Designing an antibody against a bacterial universal stress protein

The target is a bacterial universal stress protein, with this sequence: MVKYTHILVASDFTDNSGMVIKKAEELAKQMGSHLSLLHVVEPLPGYGYAFVGSAEIELQLVEEAKRQLAKLGKQLNVKDNDQYVEVGPTKIEITRVAEEIGADLIIVGSHGRHGLSNLLGSTANAVIHNADCDVLTVRLKDKI

The binder is an antibody Fv, with heavy chain (HC) and light chain (LC) each numbered sequentially. It starts as: VH: QVQLQQPGAELVKPGASVKLSCKASGYTKTGNIMHWVKQRPGHGLEWIGEINLRKDKANYNEKIQKKATLTADKSSSTAFMQLSSLTSEDSAVYYCARRLSGPGLSVWGAGTTVTVSS VL: DILLTQSPAILSVSPGERVSFSCRASQSVDMLLHWYQQRTNGSPRLLIKYYFILLSGIPSRFSGSGSGTDFTLSINSVESEDIANYYCQQDYKYPLTFGSGTKLEIK

In silico complex, binder last:
């Protein structure tokens, strides 16, 4: 029986991302898999906005994302070398990172911050169609 | 810090083959894909192909039909490109390149100048 | 193959002038367009990724803009060290392609 050896989980740091991360941790423990964490900082060329001083703002966003991912990594016992912060379109960066690090399973939420929807979110949909490995979408629920 | 080391020059005869090397030094979390780019004198840049150093899987530019063969040695972090049946049109600088974070080729070798002459 | 058309082939400007480089794709490349500088006898150097994101260490006088098919690289005050060829490149679809380049000269 083939087991997943390297799981990549993407986090957007929302309240719902805790459910996605918890599922990834449980699966990694059950299978003895290596676990990597990814957060993608999306550039916003804007709705009539550009990032004001955009290189500096991007740098600040990247550093904050690294800090948040480090906290999450400590909780999950995921080392710094297995934590990734990338800049670009989320739907592209998830599959690109998975390919480059050799992940054989990608874990994402079924939809983002859009709330109620039976539709698969644009990120999850793109990852499913473009990934060279298996993709698990974690169904997001309201939770107390 | 990641660096790519390439030999400086190769002089070869028409019809021969040459094997160009590109050795990566330094570690990166991502960027396990080595790209190869050709530049003829007075011309622009032409993508030859790429190879995933960990999966040993290559993708090629179909316009460079079967001229190049990409291979990799995982243990030495070295990529190779063999060019076969060389003609004067193969005289060029051949770069290897890779990315560090995100897209775009942010790390380039110094290039190997291949001269095909009788 | 996605064709990237750069114009003009040569830009000749005085120091301190603003200059713009054009790159047009034969079809949409989404955000997946990047800009490189290549000085004489040098390797290409990535300046801008995702058409507008400046790489660390690149002077702030460089900027990028555009969308989909039409992209622009700008230098708001040209300096002598900016003499080089400039190439756009897409990685939206295989094969990866580069534009034909624009040479920047200083009068």
């Amino acid at each position: 029986m083939v087991k997943y050896t390297h799981i990549l989980v993407a986090s957007d740091f929302t309240d719902n991302s805790g459910m996605v991360i918890k599922k990834a941790e449980e699966l990694a423990k059950q299978m003895g898999s290596h676990l990597s964490l990814l957060h993608v900082v999306e550039p916003l060329p804007g709705y009539g906005y550009a990032f004001v001083g955009s290189a500096e703002i991007e740098l600040q966003l990247v550093e904050e994302a690294k800090r948040q991912l480090a906290k999450l990594g400590k909780q999950l016992n995921v080392k710094d070398n297995d934590q990734y912060v990338e800049v670009g379109p989320t739907k592209i960066e998830i599959t690109r990172v998975a390919e480059e690090i050799g992940a054989d399973l990608i874990i994402v939420g079924s939809h983002g911050r859009h709330g109620l929807s039976n539709l698969l979110g644009s990120t999850a949909n793109a990852v499913i169609h473009n990934a060279d490995c298996d993709v698990l979408t974690v169904r997001l629920k309201d939770k107390i | 810090q990641v660096q790519l080391q390439q030999p400086g020059a190769e002089l070869v005869k028409p019809g021969a083959s040459v094997k160009l090397s590109c050795k990566a030094s330094g570690y990166t979390k991502t960027g396990n894909i080595m790209h190869w780019v050709k530049q003829r004198p007075g011309h622009g840049l032409e993508w030859i192909g790429e190879i995933n150093l960990r999966k040993d899987k290559a993708n090629y530019n179909e316009k460079i039909q079967k001229k190049a063969t990409l291979t990799a040695d995982k243990s030495s972090s070295t990529a190779f490109m063999q060019l076969s049946s060389l003609t004067s049109e193969d005289s060029a600088v051949y770069y290897c390149a890779r990315r560090l974070s995100g897209p775009g080729l942010s790390v380039w070798g110094a290039g190997t100048t291949v001269t095909v002459s009788s | 193959d996605i064709l990237l058309t750069q114009s003009p082939a040569i830009l000749s400007v005085s120091p301190g002038e603003r200059v713009s480089f054009s790159c047009r794709a034969s079809q949409s490349v989404d955000m997946l367009l990047h800009w490189y500088q290549q000085r004489t006898n040098g390797s290409p150097r990535l300046l801008i990724k995702y058409y507008f994101i400046l790489l660390s260490g690149i002077p702030s006088r460089f900027s990028g803009s555009g969308s989909g098919t039409d992209f622009t690289l700008s230098i708001n005050s040209v300096e002598s060290e900016d003499i080089a060829n400039y190439y756009c490149q897409q990685d939206y679809k295989y094969p990866l392609t580069f534009g034909s380049g624009t040479k920047l000269e200083i009068k």

The target site includes an acidic helix carrying E93, R96, E99 and E100, the stretch from D80 to P89, and a loop around P43. All structures and outcomes here come from computer prediction, not measurement. Each mutant is compared with the template, the best design so far.

Problem: Does HC N32→Q / LC F52→Y reduce predicted binding to the target?

Solution: No, it holds, and the template stays. HC Q32 loses asparagine's hydrogen bond to the target E100 backbone. LC Y52 keeps the ring's contact with target P43 and trades packing on P45 for a hydrogen bond to the L44 backbone. Gains and losses may cancel.

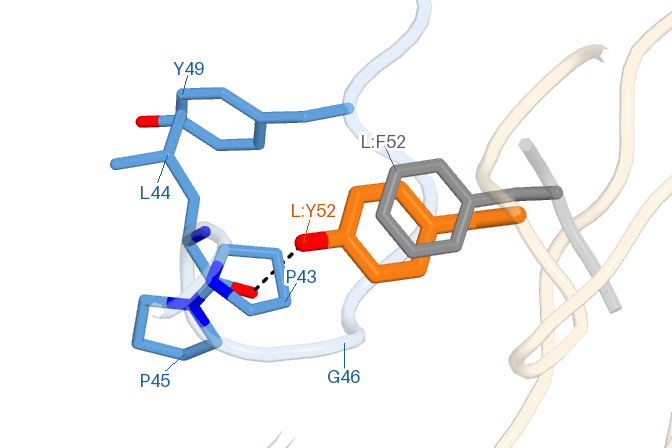
LC F52→Y beside target P43, L44 and P45, with the old side chain gray, the new one orange and target residues blue. Each close-up shows one of several predicted models, with close polar atoms joined by dashes; only those that persist from model to model count as bonds in the text.

Problem: True or false: HC I33→H / LC M31→E would cost the binder some predicted binding.

Solution: False; it gains, and both substitutions enter the template. HC H33, like isoleucine, only grazes target E99 and E100, and LC E31 rests on target P89 as methionine did. LC K49 gains a hydrogen bond to the target V87 backbone. Polar residues may suit these charged surroundings, but neither substitution can be credited alone.

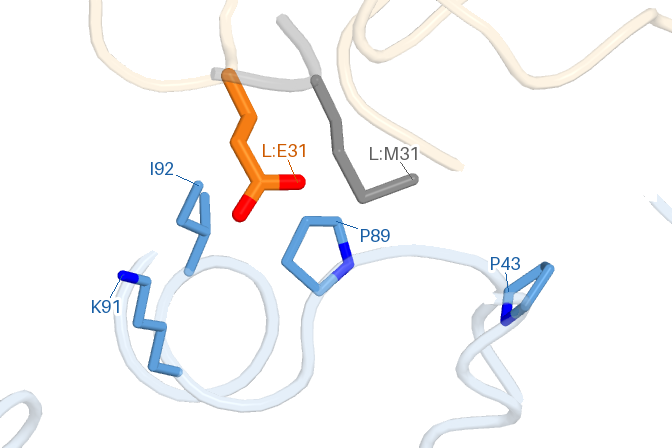
LC M31→E near target P89, K91 and I92.

Problem: Could HC G31→F / LC Y50→L loosen the binder's modelled grip?

Solution: No, the grip stays as before, and so does the template. LC L50 gives up tyrosine's hydrogen bond to target E93 and its packing on G88, P89, I92 and E93. HC F31 keeps its backbone bond to target E100 and adds packing on E86, R96 and V97. The pose shifts, and new salt bridges from HC R99 to target E86 and E93 may help compensate.

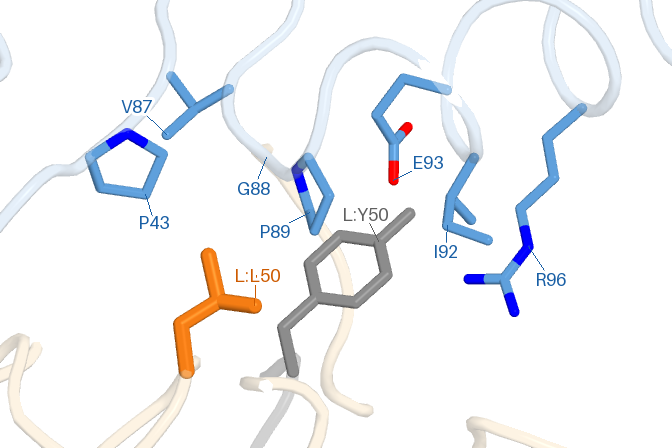
LC Y50→L near target G88, P89, I92 and E93.

Problem: Does HC P103→R reduce predicted binding?

Solution: No, it increases it, and HC R103 joins the template. Both residues lie against target R96. LC I53 gains contact with target G88, while HC S101 loses its hydrogen bond to target E86. These changes hardly explain the gain, though a positive charge may suit the acidic helix.

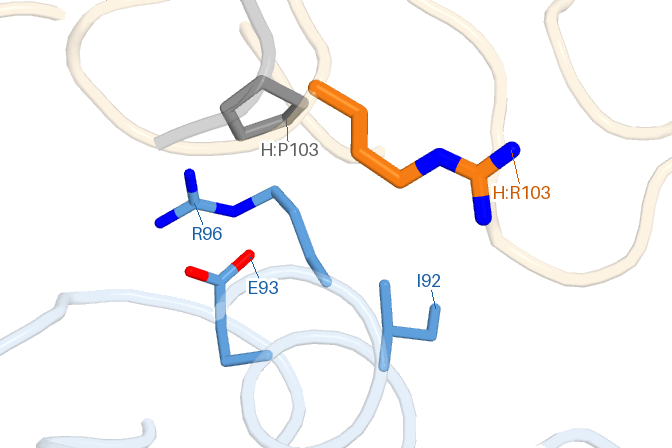
HC P103→R beside target I92, E93 and R96.

Problem: True or false: LC F52→L would cost some computed binding.

Solution: True, binding is lost, and the template stands. In the template, phenylalanine covers target P43, L44 and P45, whereas leucine reaches only P45. A flat aromatic ring probably fits this proline-rich loop better than a branched chain.

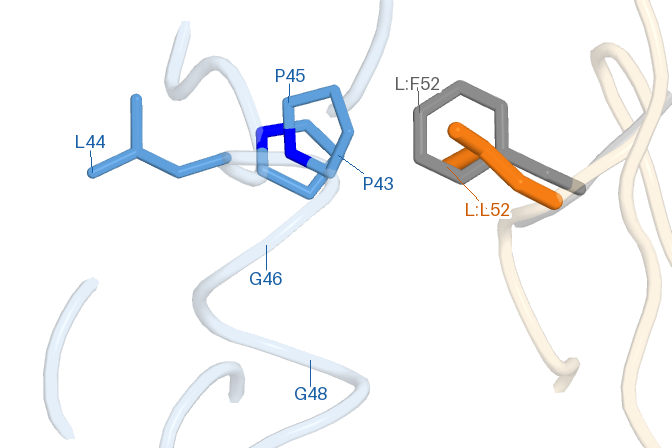
LC F52→L beside target P43, L44 and P45.

Problem: Could LC F52→V loosen the predicted grip?

Solution: Yes, sharply, so LC F52 stays. Valine makes no lasting contact with the target and seems too short to reach the P43–P45 loop. A restored hydrogen bond from HC S101 to target E86 does not make up for it.

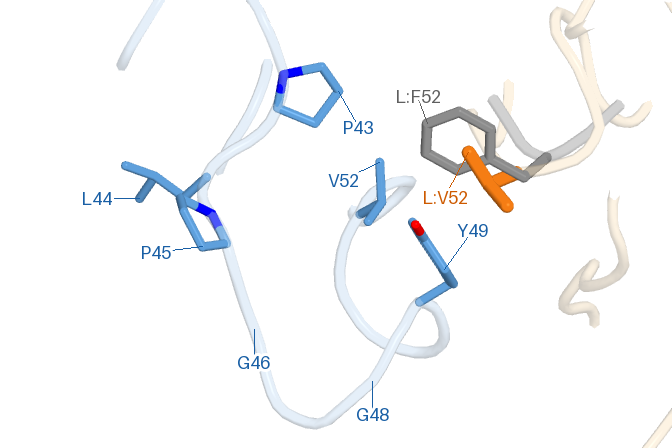
LC F52→V near target P43, L44 and P45.

Problem: Does HC K29→E / LC L96→I reduce modelled binding?

Solution: Yes, it reduces it, and neither is kept. HC K29 hydrogen-bonds to the backbone of target D80 and Q83 and lies against N81 and Y84. Glutamate keeps only the Y84 contact, as its carboxylate cannot donate bonds to backbone carbonyls. LC position 96 makes no stable target contact either way, so the lysine is the likelier cause.

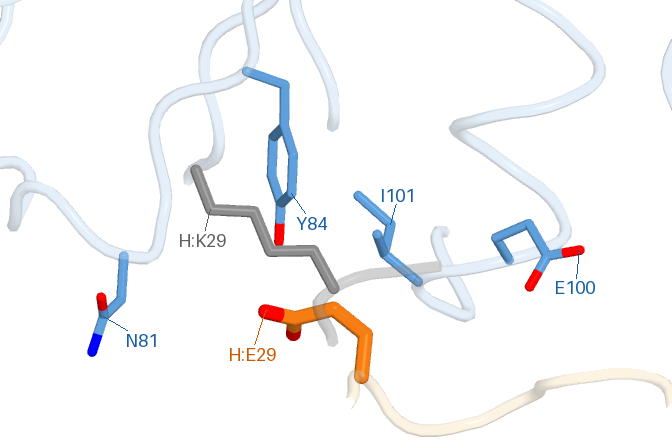
HC K29→E near target N81 and Y84, with the old binder laid onto the new pose.

Problem: True or false: HC T30→I / HC G102→S would cost some predicted binding.

Solution: False; binding is retained, and the template is unchanged. HC I30 adds target V97 to threonine's contacts with Y84 and E100. HC S102, like glycine, just brushes target E93 and R96. Hydrogen bonds form from HC H33 to target E100 and from the HC L100 backbone to target R96, but LC I53 leaves target G88.

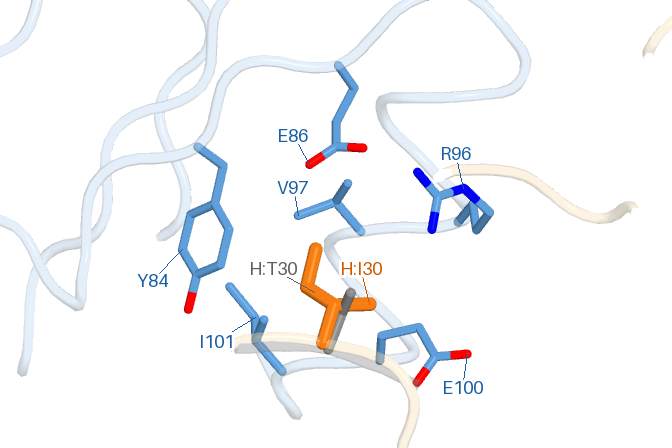
HC T30→I among target Y84, V97 and E100.

Problem: Could HC K29→N / HC R103→P loosen the computed grip?

Solution: Yes, greatly, and both are discarded. HC N29 hydrogen-bonds to target N81 and Y84 but loses lysine's bonds to D80 and Q83, perhaps for lack of reach. HC P103 still touches target R96, yet undoes an earlier gain. Both remove a positive charge, and both may contribute.

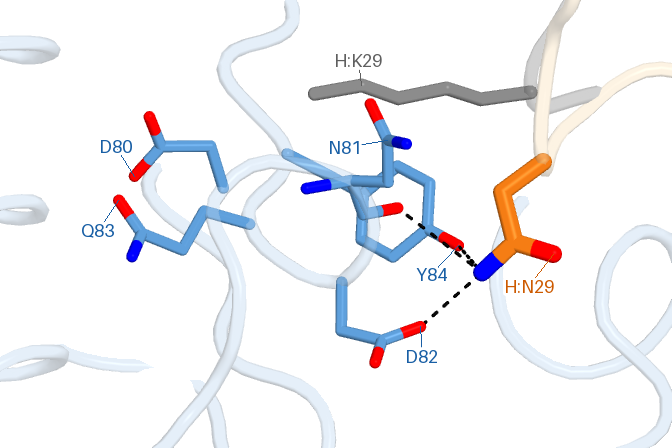
HC K29→N beside target D80, N81, Q83 and Y84.

Problem: Does LC F52→M reduce predicted binding?

Solution: Yes, by a wide margin, so the template stays. Methionine only skims target P43 and L44 and loses P45. It is long and hydrophobic, which suggests that this loop needs the broad, rigid face that phenylalanine and tyrosine share.

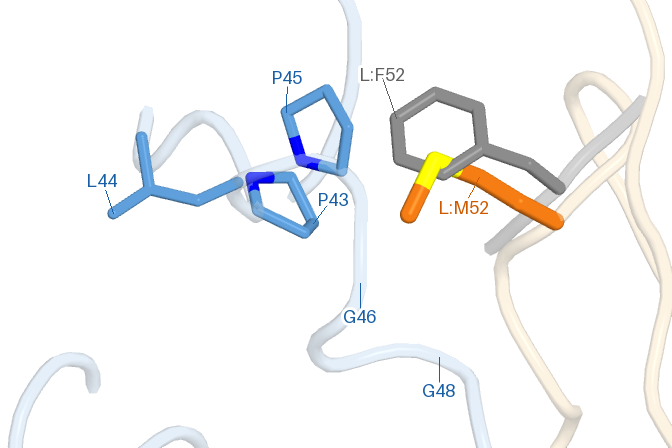
LC F52→M beside target P43, L44 and P45.

Problem: True or false: LC E31→W would cost some modelled binding.

Solution: True, much is lost, and LC E31 remains. In the current template, glutamate touches target P89 and forms a salt bridge with K91. Tryptophan drops that bridge and spreads over target P43, G88 and P89. The pose shifts, with LC Y50 losing target P89 and I92, and LC K49 its bond to target V87. The bulky ring probably displaces its neighbours, and new salt bridges elsewhere do not compensate.

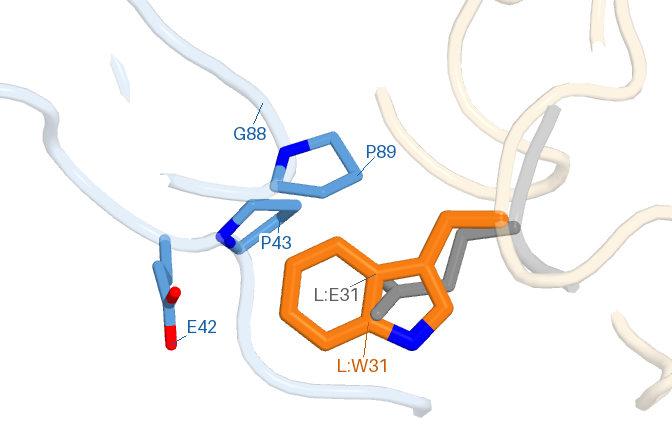
LC E31→W near target P43, G88 and P89, with the old binder laid onto the new pose.

Problem: Could HC H33→R / HC R103→E loosen the predicted grip?

Solution: Yes, it loosens, and neither is carried forward. HC R33 forms a salt bridge with target E99, which histidine scarcely reached. HC E103 still lies on target R96, but LC I53 loses target G88. A negative charge near the acidic helix may outweigh the new bridge, though the two effects cannot be separated.

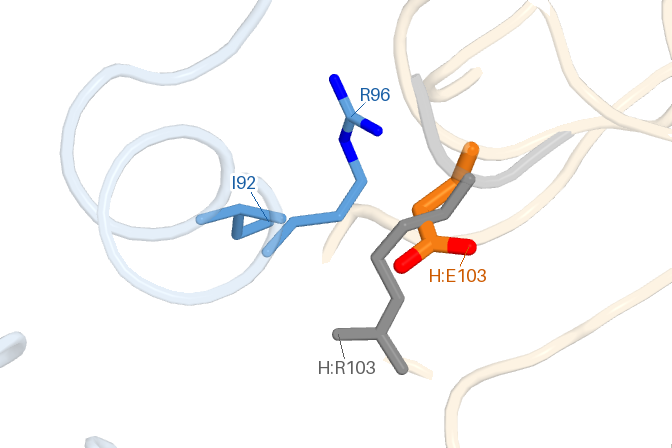
HC R103→E beside target I92 and R96.

Problem: Does HC G102→P reduce computed binding?

Solution: Yes, severely, and glycine stays. Its faint contacts with target E93 and R96 vanish, LC K49 loses its bond to target V87, and HC R99 sits near the like-charged target R96. Since serine was tolerated in a double mutant, proline's rigid backbone probably distorts this CDR-H3 loop.

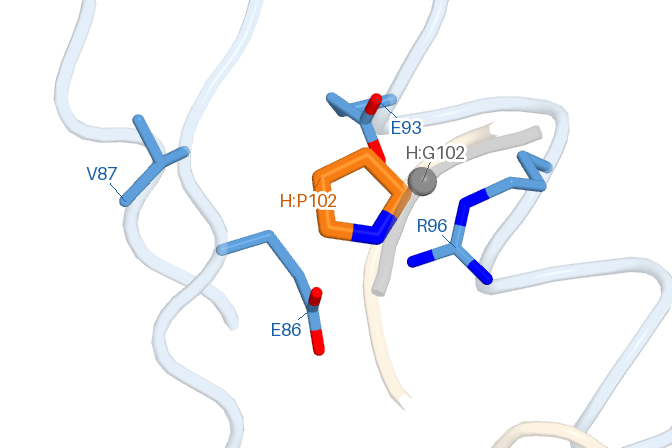
HC G102→P near target E93 and R96.

Problem: True or false: LC D30→E / LC L54→V would cost some predicted binding.

Solution: False; binding is retained, and the template stands. LC E30 loses aspartate's marginal contact with target K91. LC V54 grazes target Y49 and E58, where leucine had no consistent contact. HC N52 gains a hydrogen bond to target E99, without a clear overall benefit.

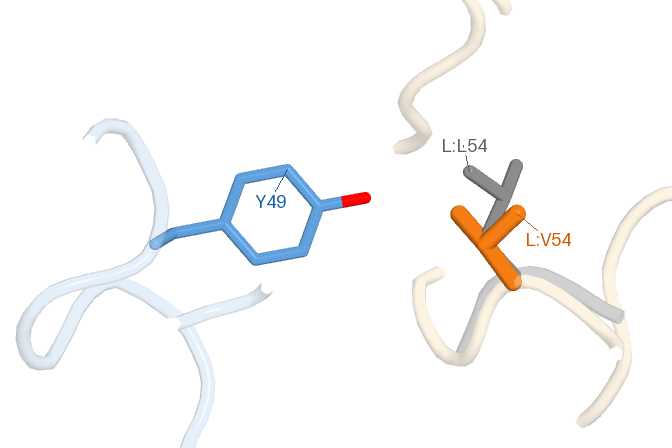
LC L54→V near target Y49.

Problem: Could LC L54→P / LC D91→N loosen the modelled grip?

Solution: No, the grip tightens, and both are kept. LC P54 settles against target Y49, a common pairing of proline with an aromatic ring. LC position 91 stays clear of the target but sheds a negative charge. HC R99 gains salt bridges to target E99 and E100, and HC N52 bonds to target E99. Either substitution could be responsible.

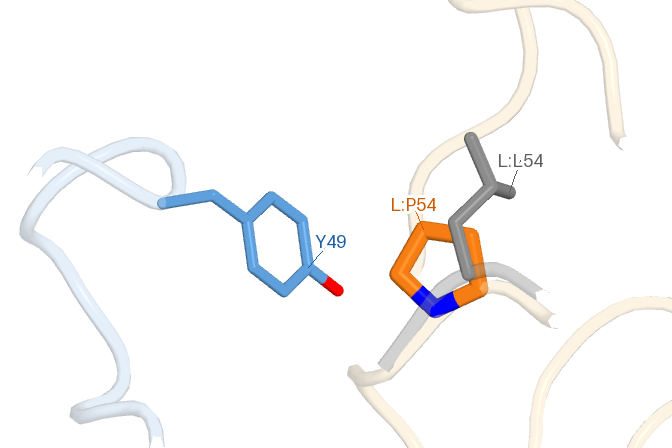
LC L54→P beside target Y49.

The best design carries HC I33→H / HC P103→R / LC M31→E / LC L54→P / LC D91→N. It is predicted to bind far better than the start, with a confidently modelled interface. Its sequence is: VH: QVQLQQPGAELVKPGASVKLSCKASGYTKTGNHMHWVKQRPGHGLEWIGEINLRKDKANYNEKIQKKATLTADKSSSTAFMQLSSLTSEDSAVYYCARRLSGRGLSVWGAGTTVTVSS VL: DILLTQSPAILSVSPGERVSFSCRASQSVDELLHWYQQRTNGSPRLLIKYYFIPLSGIPSRFSGSGSGTDFTLSINSVESEDIANYYCQQNYKYPLTFGSGTKLEIK

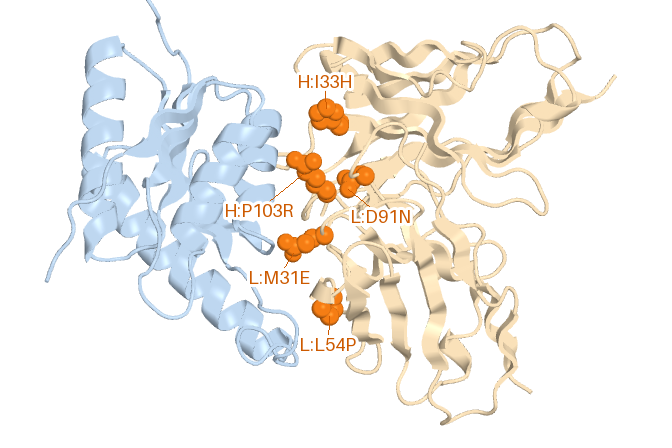
The final complex, with the target pale blue, the binder pale orange and side chains that differ from the start as orange spheres.

The predictions favor positive and hydrogen-bonding side chains along the target's acidic surface. HC K29 reaches the backbone of target D80 and Q83, HC R99 pairs with target E99 and E100, HC H33 and N52 bond to target E99, and HC R103 lies on target I92 and R96. Beside target K91 they favor acidic residues, with LC D30 making the final salt bridge and LC E31 resting on target P89.

They also favor rings against the target's loops: above all an aromatic at LC 52 over target P43–P45, and possibly proline at LC 54 against target Y49. LC Y50 covers target G88, P89, I92 and E93, though a shifted pose manages without it. They disfavor aliphatic side chains at LC 52, tryptophan at LC 31, proline at HC 102 or 103 and, on the evidence of double mutants, giving up HC K29 or making HC 103 acidic.